Q: The target is the ribosomal silencing factor RsfS from Desulfobulbaceae bacterium A2, or possibly one domain of it, and the binder is a 78-residue minibinder.

Target: MPPPGPPAPDPRQDSAALARLCVQAGEDAKALDCCILDLRGLVWYADYFVLMSGGSTRHVQGLTEAVEKALRAHGMKPRHREGQGDGHWVLLDCEDVVVHIFYRETREFYNLDGLWHDAPRLSLTAEDAGPAGTGA

Starting design: MSEKSKKLLAKPENNKKALAIFRKMFPDYLYKLFLNLLEEYRKGELDFTEEQMQQQMELYREADPEVYEKAMKEYESQ

How does this design sit?

A: All structures and binding effects here are a computer model's predictions, not measurements. The binder's first two helices and the loop between them lie across the target's strands and neighboring segments. Binder I21, F22, M25, F26 and Y29 cover a largely hydrophobic surface that includes target Y45, W89 and L91. Binder L33, L37, F48 and Y60 gather around target W44. On helix 1, binder N14 hydrogen-bonds to the backbone of target L115, and binder K11 forms a salt bridge with target D118. The starting design is the first reference, and each trial builds on, and is compared with, the best design so far.

Q: Would N14F/Q56M help or hurt the interaction with the target?

A: It is predicted to hurt. Binder N14 rests against target L115 and W116 besides making its hydrogen bond. F14 gives up that bond and lies against target L42, W116 and D118, while M56 in helix 3 meets target W44 more fully than Q56 does. The added hydrophobic contact may not repay the lost bond, though the two changes cannot be separated.

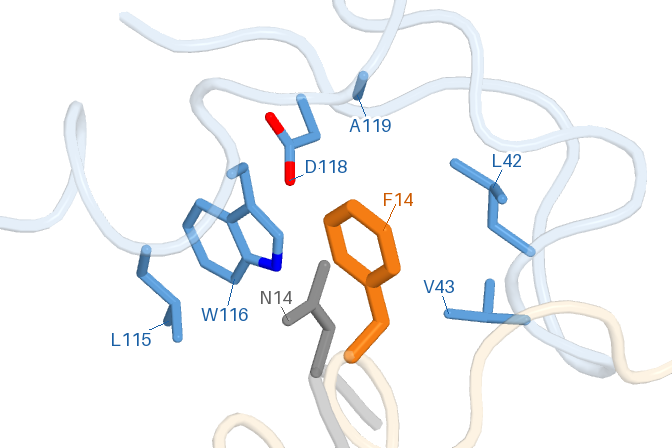
N14F near target L42, L115, W116 and D118, with the old side chain gray, the new one orange and target residues blue. Each close-up shows one of several predicted models, with close polar atoms joined by dashes; only those that persist from model to model count as bonds in the text.

Q: Is F22N something I'd regret ordering, binding-wise?

A: Probably; predicted binding gets worse. The ring of binder F22, in helix 1, sits against target Y45, L91 and H100, whereas N22 only grazes the first two. Binder N14 also loses its bond to target L115. A small polar amide probably leaves this hydrophobic spot underfilled.

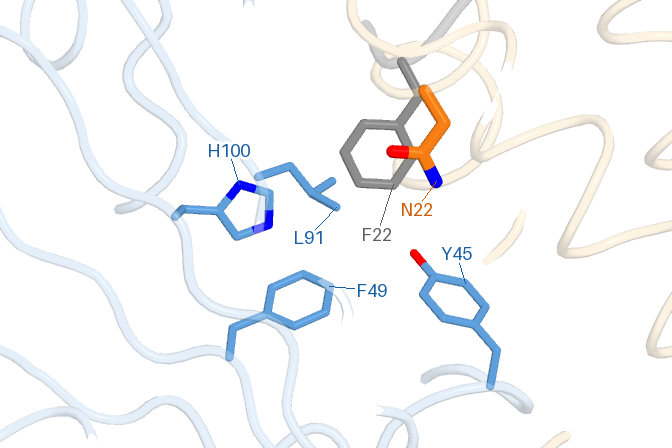
F22N with target Y45, F49, L91 and H100.

Q: Assume F26L were introduced. Is binding predicted to drop?

A: Yes, sharply. From the loop after helix 1, binder F26 spans target E82, W89 and L91. Leucine keeps the last two but trades E82 for G83, and helix 1 loses contacts with target Y45 and L115. Since leucine is also hydrophobic, the ring's size and flat shape seem to matter.

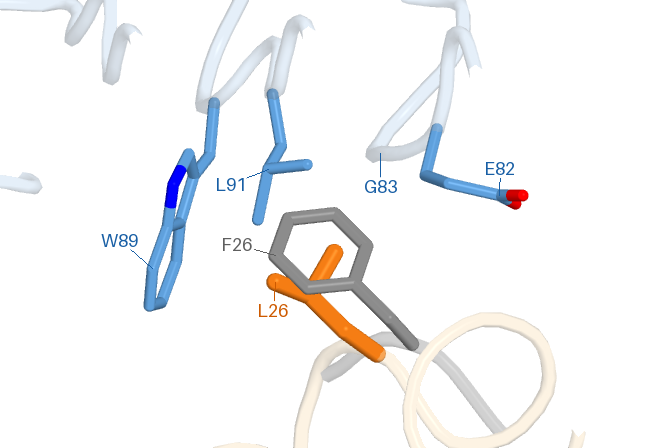
F26L with target E82, G83, W89 and L91.

Q: Would D28K help or hurt?

A: It should help, by the prediction, and it becomes the reference. Binder D28, near the start of helix 2, has no lasting contact with the target. K28 lies against target E82 and forms a backbone hydrogen bond with it. Replacing a negative charge with a positive one beside a glutamate plausibly eases the approach, although no salt bridge appears for K28.

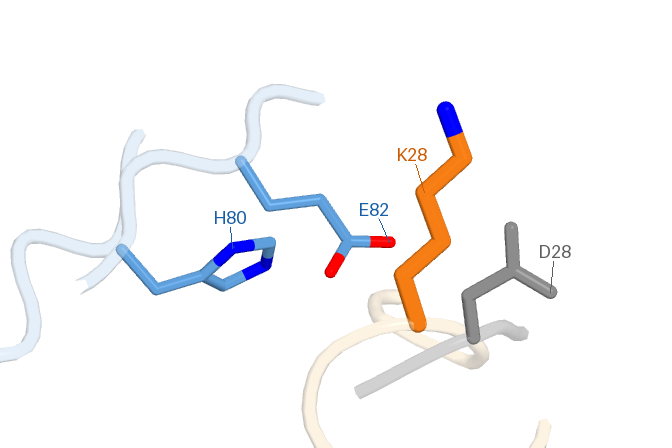
D28K with target H80 and E82.

Q: Would I regret adding K7R?

A: Not really; predicted binding is about unchanged, so the reference stays. Binder K7, early in helix 1, brushes target G41, and arginine settles against it more closely. The charge is the same, and a little more contact with a loop glycine apparently adds little.

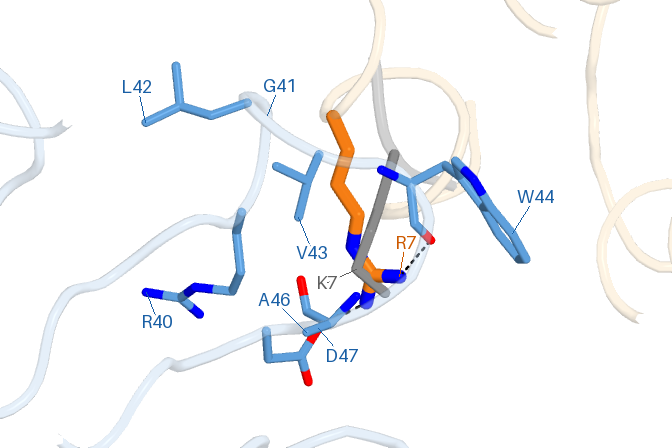
K7R beside the target loop that includes R40, G41, L42 and W44.

Q: Assume K7R/L9F were introduced. Is binding predicted to drop?

A: No, it is predicted to stay about level. Here binder R7 touches target G41 and also hydrogen-bonds to the backbone of target R40. Binder L9 only skims G41, and F9 makes no consistent contact. Even a new hydrogen bond brings no clear gain, and neither change is kept.

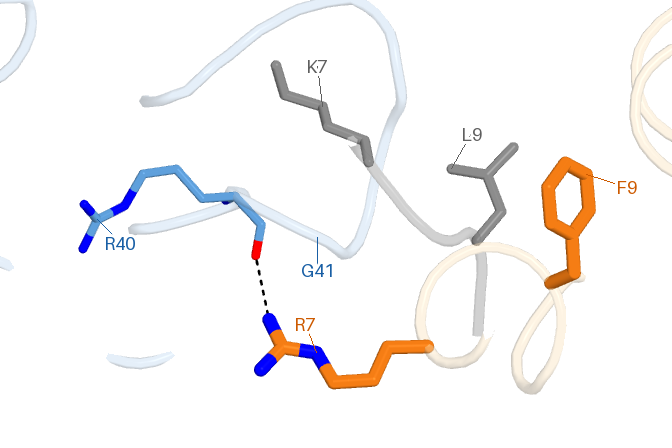
K7R/L9F near target R40 and G41, with the old binder laid onto the new pose.

Q: Does P27H help or hurt the interaction?

A: It is predicted to hurt badly. Binder P27, at the start of helix 2, has only a glancing contact with target E82, and H27 gains a backbone hydrogen bond to that residue. These contacts don't explain the loss. One possibility is that proline's rigid backbone starts the helix and holds neighboring F26 in place.

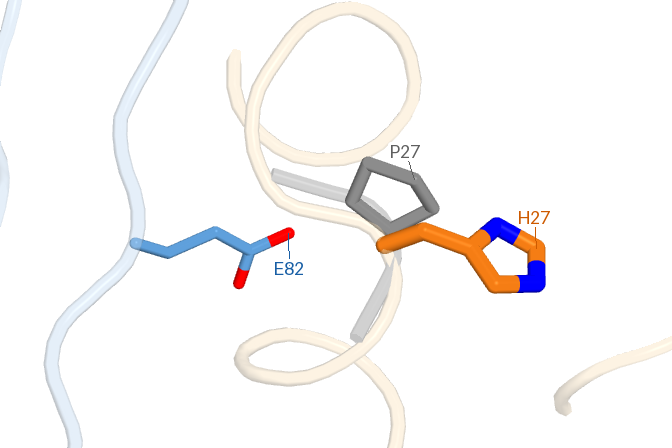
P27H with target E82.

Q: Is A18V/Y29K an order I'd regret?

A: Probably; predicted binding is far worse, and the model cannot place the binder reliably. In the reference, binder A18 in helix 1 lightly touches target L115 and W116. Binder Y29 in helix 2 rests on target H80, L91 and D93, with a backbone hydrogen bond to E82. Losing that broad ring could be costly, or valine could crowd helix 1; this pair cannot tell us which.

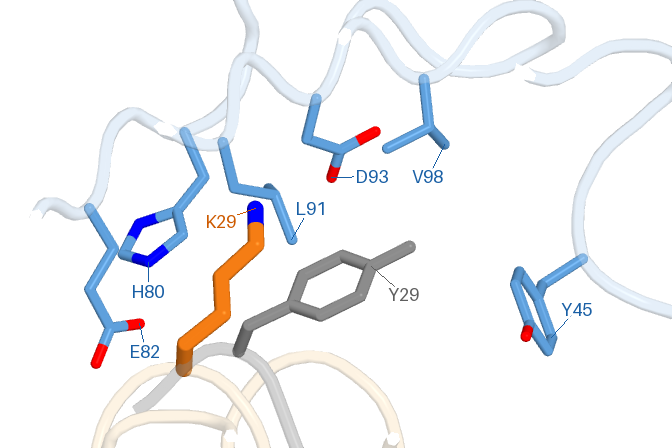
Y29K laid onto the earlier design's pose, with target Y45, H80, E82, L91, D93 and V98.

Q: Suppose K4E goes in. Does predicted binding fall?

A: No, it stays roughly level, and the change is not kept. In the current reference, binder K4 only just reaches target W44, and E4 has no persistent contact. This end of helix 1 seems too peripheral for a charge reversal to matter.

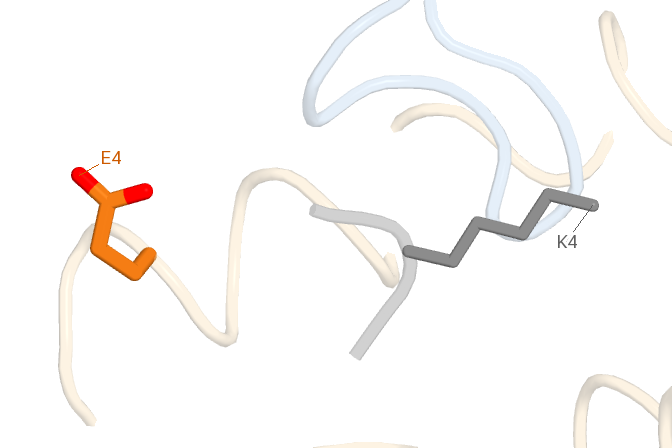
K4E with the old binder laid onto the new pose and no target residue close enough to draw.

Q: Would E3R help or hurt?

A: Neither, really, in the prediction. Binder E3 touches target R40 and D47 in the starting design, but it makes no regular contact in the current reference, and neither does R3. Its charge probably has little to act on, and E3 stays.

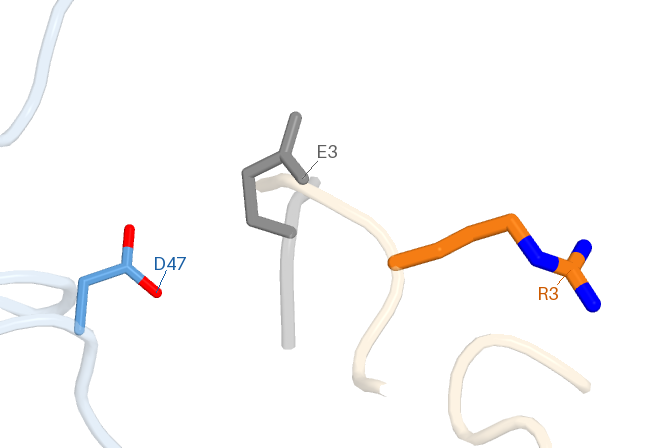
E3R with target D47.

Q: Would I regret ordering F22I/F48L?

A: Probably; predicted binding gets much worse. Binder I22 still touches target Y45, as F22 does, but L48 loses the contact that F48 makes from its loop to target W44. The binder settles in a different position, losing the bonds from its K11 to target D118 and from its N14 to target L115. Smaller side chains may fit this surface less well than the rings, but neither change can be blamed alone.

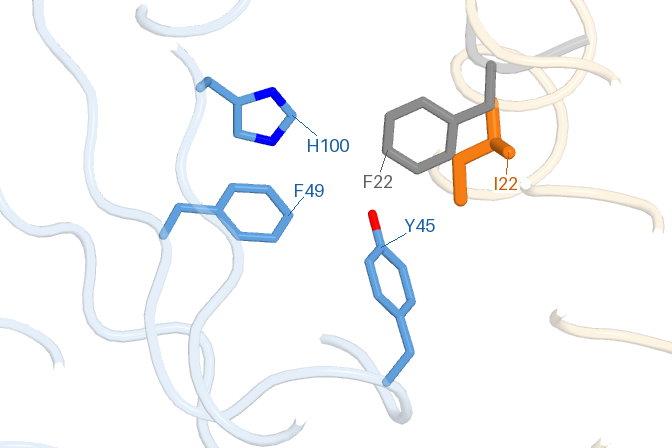
F22I with target Y45, F49 and H100.

Q: Assume E3D/L33A were introduced. Is binding predicted to drop?

A: Yes, by a large margin. Binder position 3 stays out of contact either way. Binder L33, in helix 2, lies against both target W44 and Y45, while alanine reaches only W44, and binder Y29 loses touch with target H80. Given the tolerance for E3R, the lost leucine bulk is the likelier cause, though L33A is not tried alone.

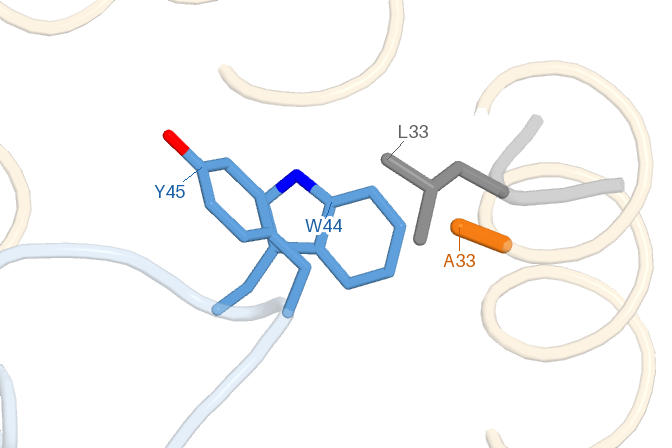
L33A with target W44 and Y45.

Q: Would N14H/F26S help or hurt?

A: The prediction is that it hurts greatly, leaving no dependable placement for the binder. The pair replaces both the amide that bonds to target L115 and the ring that covers target E82, W89 and L91. After F26L, a small polar serine is a reasonable suspect, but the histidine may contribute too.

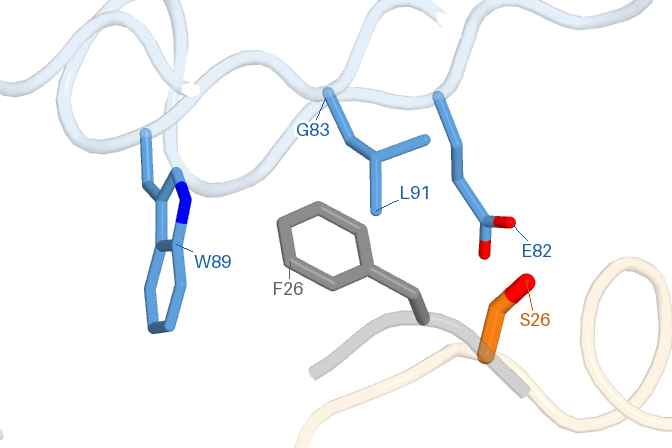
F26S laid onto the earlier design's pose, with target E82, G83, W89 and L91.

Q: Is F26K something I'd regret, binding-wise?

A: Probably; predicted binding is far worse, and the binder's position again becomes uncertain. Lysine might look suited to target E82, but binder F26 also covers target W89 and L91. A flexible, charged chain is presumably a poor substitute for a flat ring there.

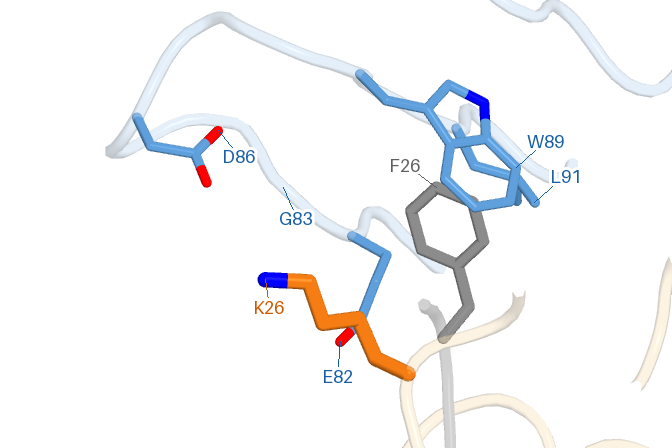
F26K with target E82, G83, D86, W89 and L91.

Q: Assume N14Q/F22Y were introduced. Is binding predicted to drop?

A: No, it is predicted to rise, and both changes join D28K in the new reference. Binder Q14 keeps the backbone bond to target L115 and the contacts with L115 and W116, and the longer side chain adds a hydrogen bond to target D118. Binder Y22 keeps a ring against target Y45 and adds a hydrogen bond to it. Each preserves an interaction while adding a polar one, which may explain the gain, but their shares are unknown.

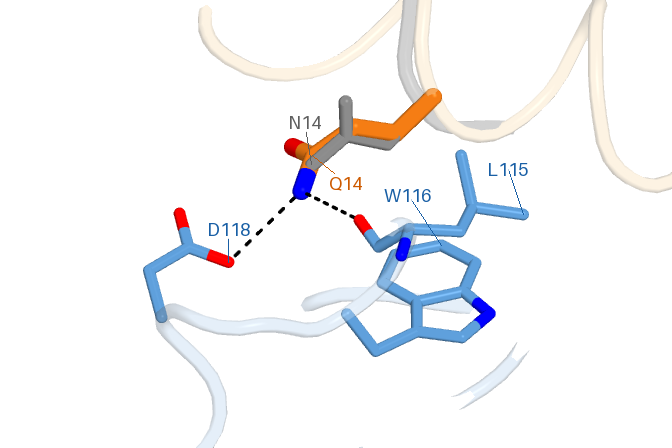
N14Q with target L115, W116 and D118.

Q: Does K7T help or hurt?

A: Neither, as modelled, so the reference stands. Binder K7 now rests against target G41, and the shorter threonine gives up that contact. Together with K7R, this suggests that the contact contributes little.

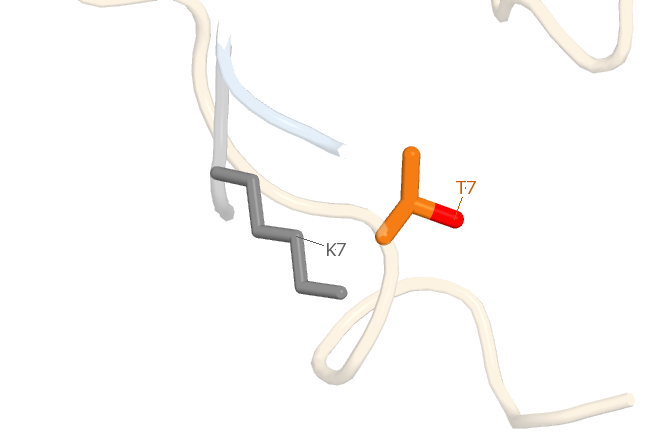
K7T with the old binder laid onto the new pose and no target residue close enough to draw.

Q: Would I regret ordering F26P?

A: Probably; predicted binding falls steeply. Of the target residues under binder F26, proline keeps W89 but loses E82 and L91. The binder moves, breaking the bonds from its K11 to target D118 and from its Q14 to target L115. Proline probably covers too little surface and may also distort the loop.

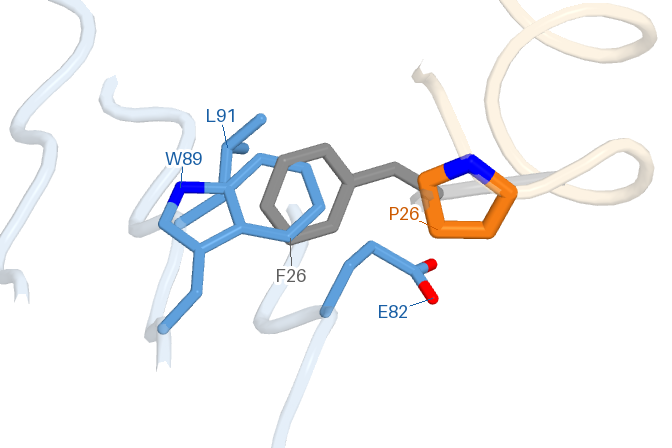
F26P with target E82, W89 and L91.

Q: Which design comes out best overall?

A: The one carrying N14Q/F22Y/D28K. Its predicted binding is far better than that of the starting design, and its interface is modelled with confidence.

Final design: MSEKSKKLLAKPEQNKKALAIYRKMFPKYLYKLFLNLLEEYRKGELDFTEEQMQQQMELYREADPEVYEKAMKEYESQ

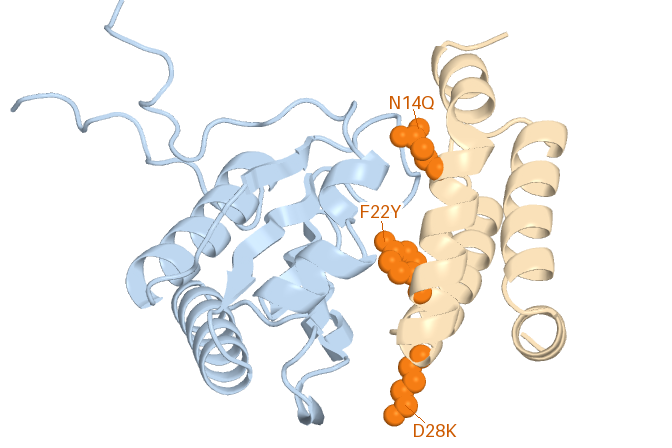
The whole final complex, with the target pale blue, the binder pale orange and side chains that differ from the start as orange spheres.

Q: What does this target want from a binder?

A: The predictions favor broad hydrophobic coverage with well-placed polar groups around it. The clearest preference is for phenylalanine at binder position 26, over target W89 and L91, where every replacement tried fares far worse. They also favor an aromatic ring at binder 22 against target Y45, and keeping proline at 27. Binder Y29 over target H80 and L91, L33 against target W44 and Y45, and F48 against W44 look worth preserving, though that evidence comes from paired changes.

Among the polar contacts, the predictions favor lysine over aspartate at binder 28, beside target E82. They also favor glutamine at binder 14, bonding to target L115 and D118, together with tyrosine at 22. Binder positions 3, 4, 7 and 9 appear tolerant and offer little gain. Avoid shrinking or charging the central hydrophobic side chains, and avoid assuming that an extra contact or hydrogen bond alone will improve predicted binding.